Reshaping a Minibinder Against a Sulfatase-Modifying Factor-Like Domain

The target was a sulfatase-modifying factor enzyme-like domain-containing protein from Verrucomicrobiae, possibly just one domain of it. Its binding site consisted mostly of loops, with some strand and helix, and mixed aromatic side chains with acidic and basic ones.

Target sequence: MMPACVEIPPGRFLMGGSPDDKFANATEYPRVEVTIANSFFLSTDPISVSYWSACPYTYTKESDPTLPVTEVSWDEAVSYCDWLSEISGDTWRLPEEQEWEYACRAGTNTPFSTGDMIEPDQANYLYSEYGETVGTGSLTAPGSYAPNAFGLHDMHGNVCEWTATSWSSTNDSSSPLDSERKTIRGGGWDYLPRMLRSSWRDGVPHYTRRDNLGFRVLREAS

Starting binder, a helical protein of 91 residues: MNYDKMTEEELFEEAKKIIVDAAKEFVKKRDLDSEEELQRAADEFIEYMYQRFAKAPKAMRKTFRFFMASFDNDDERKKYVLKLMRKVLKE

Computed backbone of the complex, before any changes:
């Protein structure tokens, strides 16, 4: 069973935080023009427990099979993609963070694909910027929130998502690459809104497993 | 410990105490002779704390998550942990 995908068109975009985004931090700069030369297919949702469990190289999760799989390392996510590639004959992988951000923005330059702000009925996150509980306090099933303009769900919130990209503390080559860390995007169910922004990024060790951290998959165009 | 009867401030201070005590134990079990070793230990400690608090009662889990979410990213969390570890090593 292959994950449902949408085709993401080629294009150009400005990656990174705008100068007037009061929440953008130094790791989201400089802004860089990125060219996505070829279309690719991106899974509409984060990989669910049911899809994860179909892989013979994984262990069975005891959570609701419709929810996103979490507590999976970068290495395990890569192994899942390798398995998909093996059984399909296509190239499946984690998105690079440039591909992830392009897909998340879906043509927008605002802090969120929804505009300047995001609200609790648009994404699964837990706290207001003032620390008030506004979210569900747990993962949500696919389709709980409207998709972005590309038809992708949960690019903001619910689960943080692994990318293929090794961490660098800037968007360009001015900072050393840390191959022990992989870039995660999107924020999760237990976050504040500023960490759901399209340009928000974080680097964590590749072996990290957290209950707010999963992934979605990319299939290359043939 | 009855976390359900504690104020948010009391929970926050208790979470900080747990982190400090865990850092003392963590540092004692490791040979931290170099900056590289200290940097690696900080990364491992962050992951250790996530795992430890995952088993904590609900009120403390929520407090810990808000505390961790108050940092913009893992680099900022790591700066906090490194400062803590260096302080513990001086003791």
């Amino acid at each position: 069973m292959m994950p449902a995908c949408v085709e993401i068109p080629p294009g150009r975009f400005l990656m990174g935080g705008s100068p007037d985004d009061k929440f953008a931090n130094a790791t989201e700069y400089p802004r860089v023009e990125v060219t996505i030369a070829n279309s690719f297919f991106l899974s509409t949702d984060p990989i669910s427990v049911s899809y994860w469990s179909a892989c013979p190289y994984t262990y069975t999760k005891e959570s609701d099979p419709t929810l996103p799989v979490t507590e999976v390392s970068w290495d395990e996510a890569v192994s899942y993609c390798d398995w998909l590639s093996e059984i399909s004959g296509d190239t499946w992988r984690l998105p690079e963070e440039q591909e992830w951000e392009y897909a998340c923005r879906a043509g927008t330059n605002t802090p969120f694909s929804t505009g300047d702000m995001i609200e609790p009925d648009q994404a699964n996150y837990l706290y207001s910027e003032y620390g008030e509980t506004v979210g569900t306090g747990s993962l949500t099933a696919p389709g709980s929130y409207a998709p972005n303009a590309f038809g992708l769900h949960d690019m903001h919130g619910n689960v943080c998502e692994w990318t293929a990209t090794s961490w660098s503390s800037t968007n360009d080559s001015s900072s050393p690459l840390d191959s022990e860390r992989k870039t995660i995007r999107g924020g999760g169910w237990d976050y504040l809104p500023r960490m759901l922004r399209s340009s928000w990024r974080d680097g964590v060790p590749h072996y990290t497993r957290r209950d707010n951290l999963g992934f979605r998959v990319l299939r290359e165009a043939s | 410990m009855n976390y359900d009867k504690m104020t948010e401030e009391e929970l926050f201070e208790e979470a900080k105490k747990i982190i400090v005590d865990a850092a003392k134990e963590f540092v004692k079990k490791r040979d931290l002779d170099s900056e590289e070793e200290l940097q690696r230990a900080a990364d491992e400690f962050i992951e250790y704390m996530y795992q430890r608090f995952a088993k904590a009662p609900k009120a403390m889990r929520k407090t810990f998550r808000f505390f961790m979410a108050s940092f913009d990213n893992d680099d900022e969390r790591k700066k906090y942990v490194l400062k803590l570890m260096r302080k513990v090593l001086k003791e």

All structures and binding effects here came from computer prediction, not from measurement. Each round made replacements in the best design so far, the parent, which changed only when a variant outperformed it.

The first round put glutamate in place of Asp43 and phenylalanine in place of Gln51, both in the binder's second helix, and the variant was predicted to bind more weakly. Position 43 lost its salt bridge to target Arg181, and phenylalanine could not repeat glutamine's hydrogen bond to the backbone of target Arg209. Either loss may have mattered.

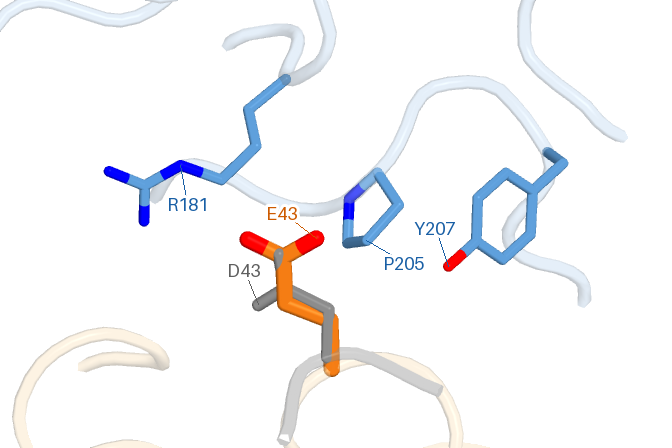
Glutamate in place of Asp43 near Arg181, Pro205 and Tyr207, with the old side chain gray, the new one orange and target residues blue. These views use one predicted model apiece and draw its polar contacts as dashes; the text counts only contacts that most of the models share.

With aspartate in place of Ile46, in the same helix, the binder was predicted to bind much more weakly. Isoleucine had only grazed target Arg210, and the variant could not be placed reliably. Perhaps a charge disrupted the binder's own hydrophobic packing.

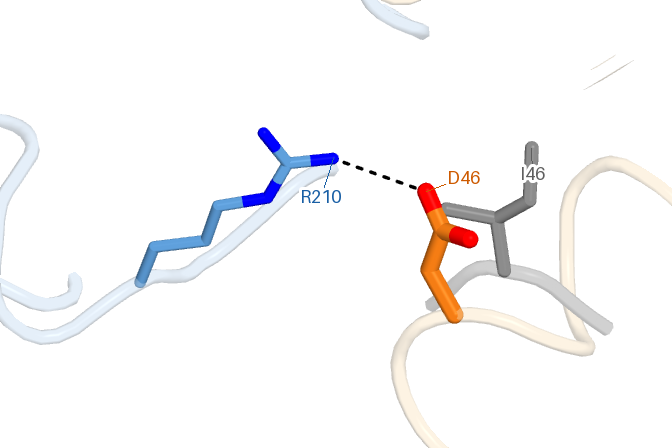
Aspartate in place of Ile46, beside target Arg210.

Tyrosine in place of Phe71, in the loop after the third helix, left predicted binding about the same. Both rings merely brushed target Met195, so the added hydroxyl apparently had little to do.

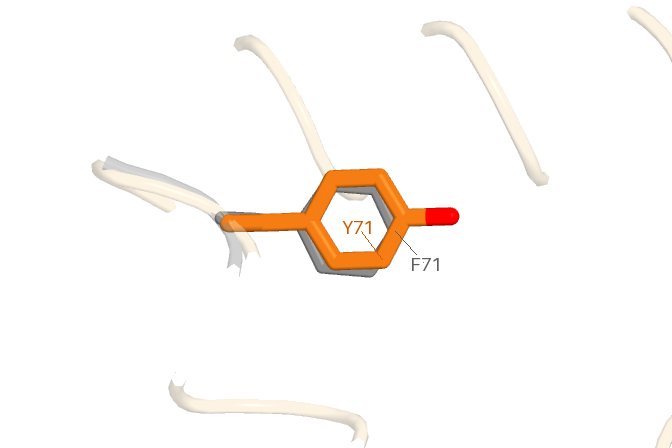
Tyrosine in place of Phe71, with no target residue near enough to draw.

Leucine in place of Asn73, in that loop, was predicted to make binding weaker. Asparagine had rested against target Asp202, whereas leucine met target Asn25. The binder shifted, and its Ser70 and Asp72 lost their bonds to target Arg194, suggesting that a hydrophobic side chain suited this polar spot poorly.

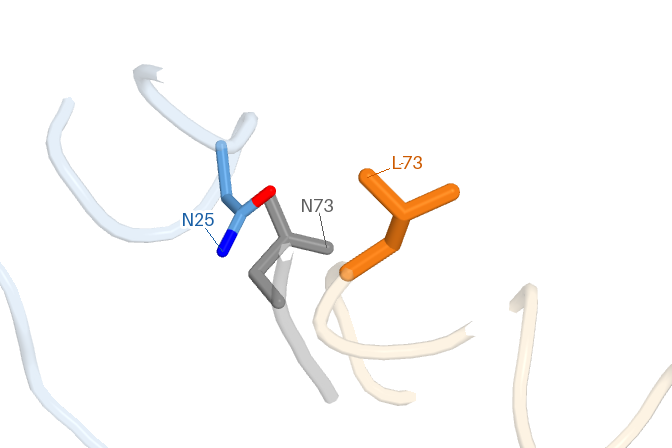
Leucine in place of Asn73 near target Asn25, with the old binder overlaid on the new pose.

Serine in place of Phe66, in the third helix, made little predicted difference. The ring had lain against target Tyr127, Gly131 and Leu192, while serine reached only Tyr127. That hydrophobic contact seemed dispensable.

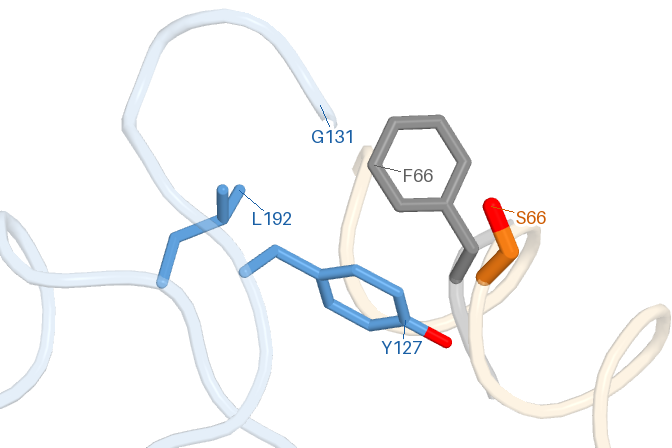
Serine in place of Phe66, with target Tyr127, Gly131 and Leu192.

The next round combined glutamine in place of Asp43 with histidine in place of Arg65, and was predicted to bind about as tightly as the parent. Glutamine gave up the salt bridge to target Arg181. Histidine, in the third helix, traded arginine's salt bridges with target Asp190 and Asp211 for hydrogen bonds, which may have been an adequate substitute.

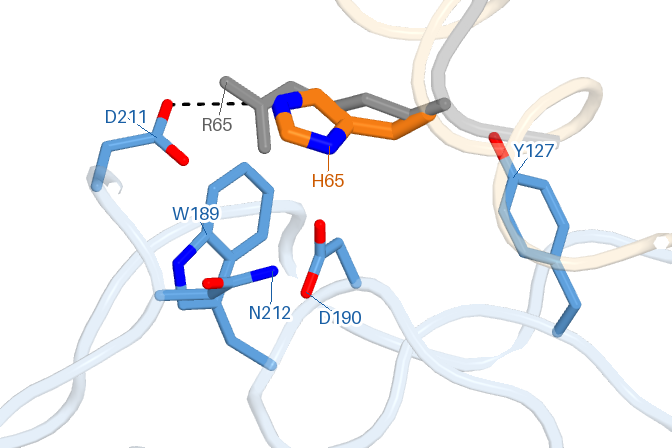
Histidine in place of Arg65, near target Trp189, Asp190 and Asp211.

Tyrosine in place of Arg65, together with tyrosine in place of Asn73, was predicted to bind far more weakly. No dependable binding arrangement emerged. Bulky rings may have fitted badly beside the target's aspartates, but neither replacement was tested alone.

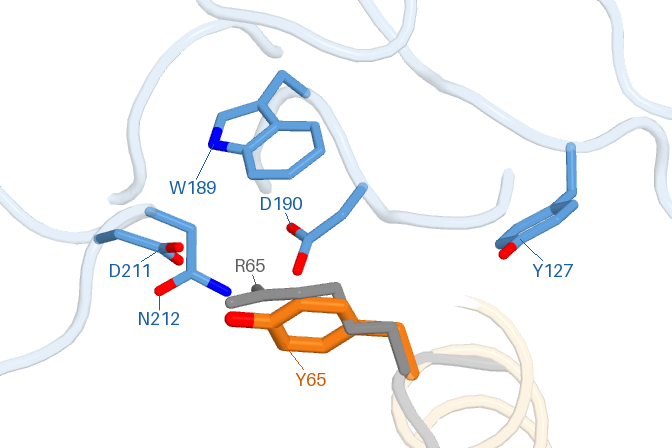
Tyrosine in place of Arg65, overlaid on the parent's pose near target Asp190 and Asp211.

A variant with lysine in place of Tyr50 and tryptophan in place of Phe66 was predicted to bind much more weakly, and its position on the target was uncertain. Tyr50, in the second helix, had leaned on target Arg210, which could repel lysine. Alternatively, tryptophan may have been too large.

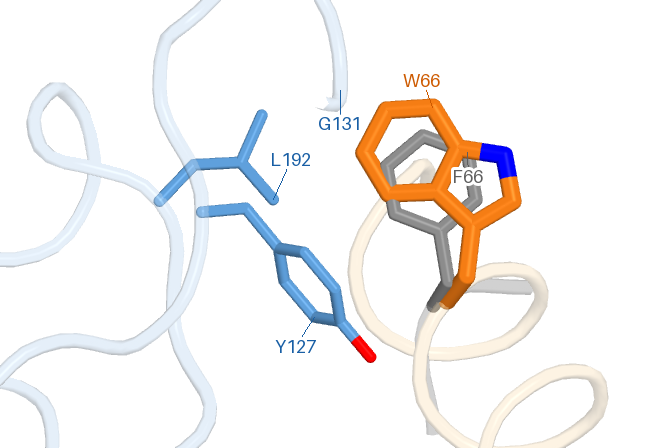
Tryptophan in place of Phe66, with target Tyr127, Gly131 and Leu192.

Proline in place of Asp43 and glycine in place of Asp72 gave much weaker predicted binding. Glycine kept the loop's backbone hydrogen bond to target Trp200 but lost the salt bridge to target Arg194. Proline lost the bridge to target Arg181 and may also have distorted its helix.

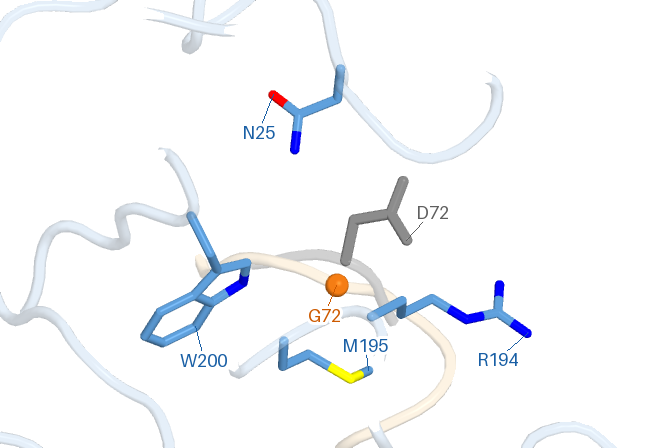
Glycine in place of Asp72, near target Arg194 and Trp200.

With lysine in place of Phe66, predicted binding was essentially unchanged. Lysine lost target Leu192 but still lay along target Tyr127 and hydrogen-bonded to the backbone of target Gly131. Again, the ring appeared optional.

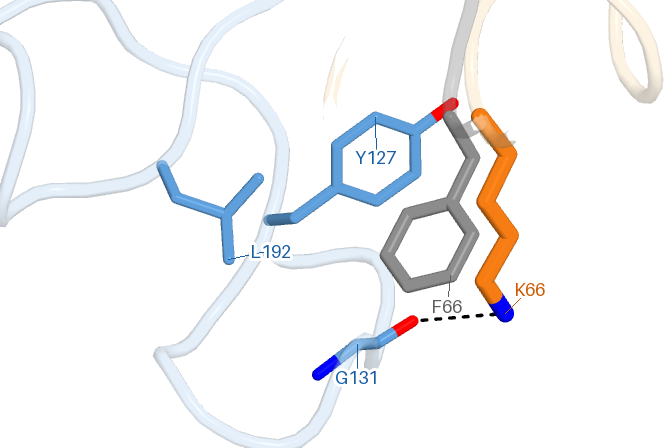
Lysine in place of Phe66, with target Tyr127, Gly131 and Leu192.

Glutamate in place of Ser70 and leucine in place of Asp74 were together predicted to bind more weakly. Position 70 kept its backbone bond to target Arg194. Leucine, in the fourth helix, touched target Gly203 and Val204 but could not replace aspartate's salt bridges to target Arg181 and Arg210, a plausible cost.

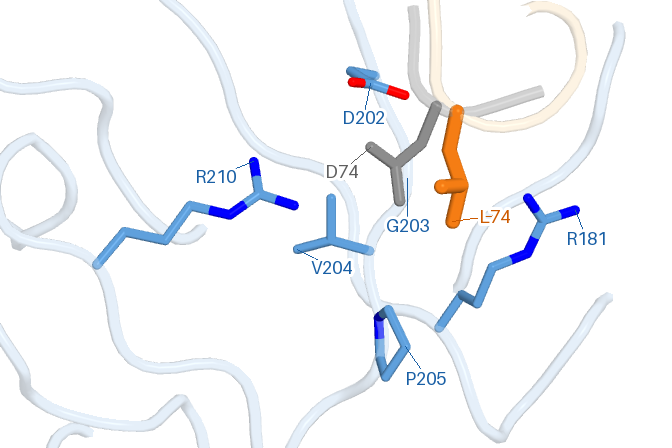
Leucine in place of Asp74, near target Arg181, Gly203, Val204 and Arg210.

Another round paired lysine in place of Phe66 with arginine in place of Asp74. It was predicted to bind far more weakly, with no trustworthy placement. Since the lysine alone had been tolerated, suspicion fell on the charge reversal near the target's arginines, or on the combination.

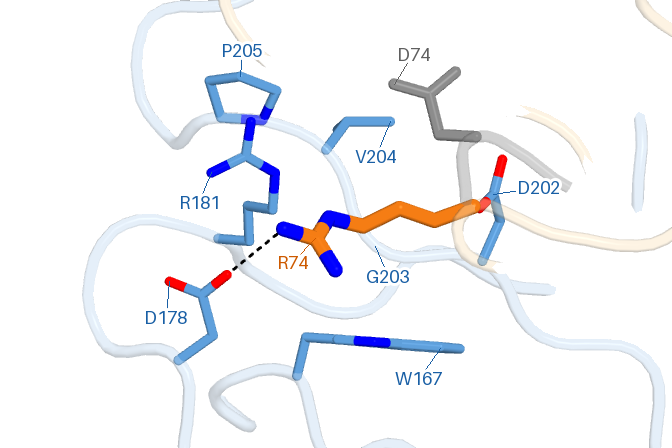
Arginine in place of Asp74, near target Arg181, Asp202 and Val204.

Lysine in place of Arg61 and glutamine in place of Asn73 were predicted to bind more tightly, and this variant became the parent. Arg61, in the third helix, had made no lasting contact, while lysine just reached target Asp211. Glutamine stayed against target Asp202 and added hydrogen bonds to target Thr27 and the backbone of target Arg201. Its longer reach may have helped, although the two replacements were never separated.

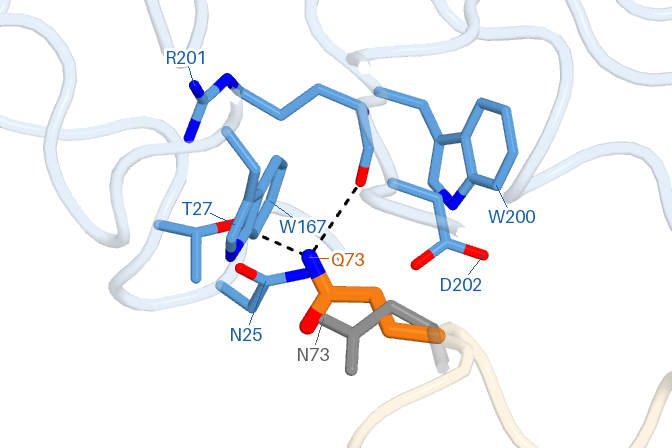
Glutamine in place of Asn73, near target Thr27, Arg201 and Asp202.

Threonine in place of Glu47, with tryptophan in place of Asp72, was predicted to bind much more weakly and left the complex poorly defined. Glu47, in the second helix, had paired with target Arg210, and Asp72 with target Arg194. Removing these acids probably cost the binder important anchors.

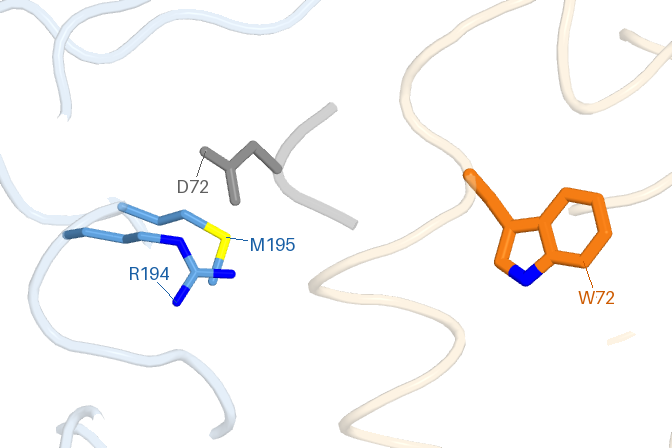
Tryptophan in place of Asp72, overlaid on the parent's pose near target Arg194 and Met195.

Arginine in place of Asp74, now by itself, was predicted to bind more weakly. The salt bridges to target Arg181 and Arg210 and the backbone bond to target Asp202 gave way to glancing contacts. A long, positive side chain seemed ill suited to these basic neighbors.

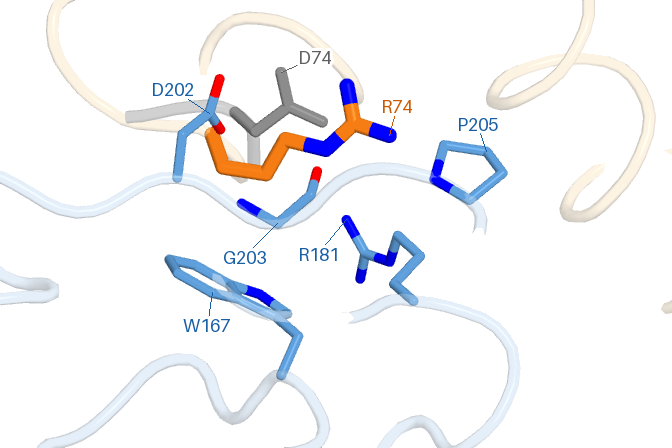
Arginine in place of Asp74 near target Arg181 and Asp202, with the old binder overlaid on the new pose.

With histidine in place of Ala69 and glutamine in place of Asp74, the design was predicted to bind more tightly, and both were carried forward. Alanine, in the third helix, had scarcely reached the target. Histidine settled against target Asp190, Tyr191 and Met195 and hydrogen-bonded to the Asp190 backbone. Glutamine gave up aspartate's salt bridges but hydrogen-bonded to target Arg210 and removed a negative charge beside target Asp202. Better filling, relieved repulsion or both could have explained the gain.

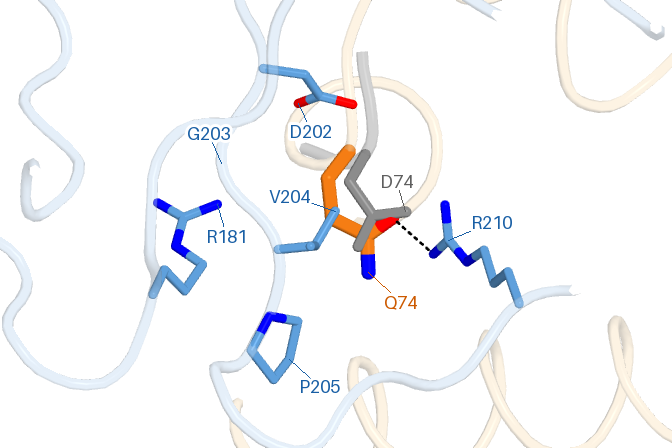
Glutamine in place of Asp74, near target Arg181, Asp202 and Arg210.

Phenylalanine in place of Lys62, in the third helix, was predicted to tighten binding and joined the parent. Lysine's hydrogen bond to target Thr133 disappeared, while the backbone bond to target Tyr127 remained. The ring nestled against target Leu126, Gly137 and Trp189, and binder Lys61 now also met Trp189. Covering this hydrophobic patch was probably worth more than the lost bond.

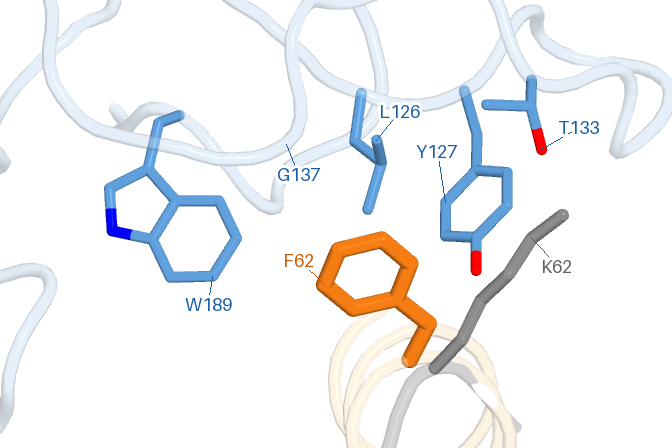
Phenylalanine in place of Lys62, near target Leu126, Thr133, Gly137 and Trp189.

Histidine in place of Asp43 and arginine in place of Glu44 brought no clear change in predicted binding, so the parent stayed. Histidine added contact with target Arg181, and arginine lay against target Tyr207, which glutamate had only skimmed. These extra contacts apparently offered little net benefit.

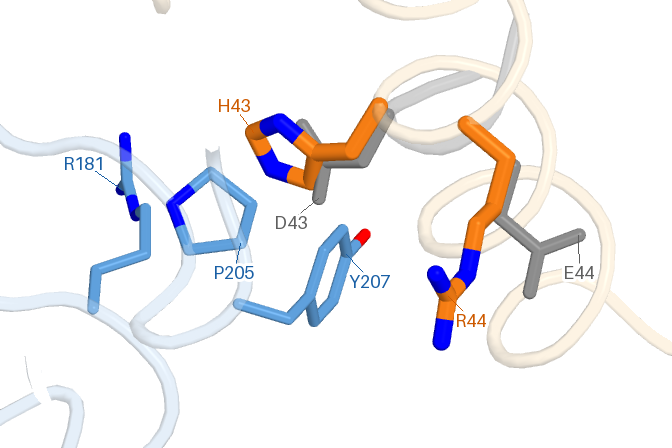
Histidine in place of Asp43 and arginine in place of Glu44, near target Arg181, Pro205 and Tyr207.

The best design therefore carried Lys61, Phe62, His69, Gln73 and Gln74. It was predicted to bind far more tightly than the starting binder, with a confidently modelled interface.

Final sequence: MNYDKMTEEELFEEAKKIIVDAAKEFVKKRDLDSEEELQRAADEFIEYMYQRFAKAPKAMKFTFRFFMHSFDQQDERKKYVLKLMRKVLKE

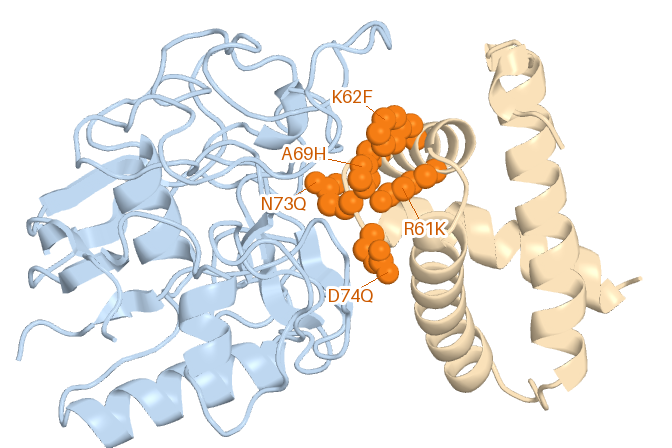
The final complex, with the target pale blue, the binder pale orange and side chains that differ from the start as orange spheres.

The predictions favored an interface carried by the binder's third helix and following loop, supported by the flanking helices. The clearest preference was for an aromatic ring at binder position 62, against target Leu126 and Trp189. Histidine at 69 and glutamines at 73 and 74, which could both pack and hydrogen-bond, were favored too, as was lysine at 61, though each arrived with another replacement. Paired replacements also argued for keeping Glu47 and Tyr50 against target Arg210, Asp72 against target Arg194, and a hydrogen-bond donor such as arginine or histidine at 65, facing target Asp190 and Asp211.

Binder position 66 accepted serine or lysine, and 71 accepted tyrosine. The predictions disfavored aspartate at 46, leucine at 73 and arginine at 74, and, less certainly, proline at 43, leucine at 74 and bulkier rings at 65, 66, 72 and 73.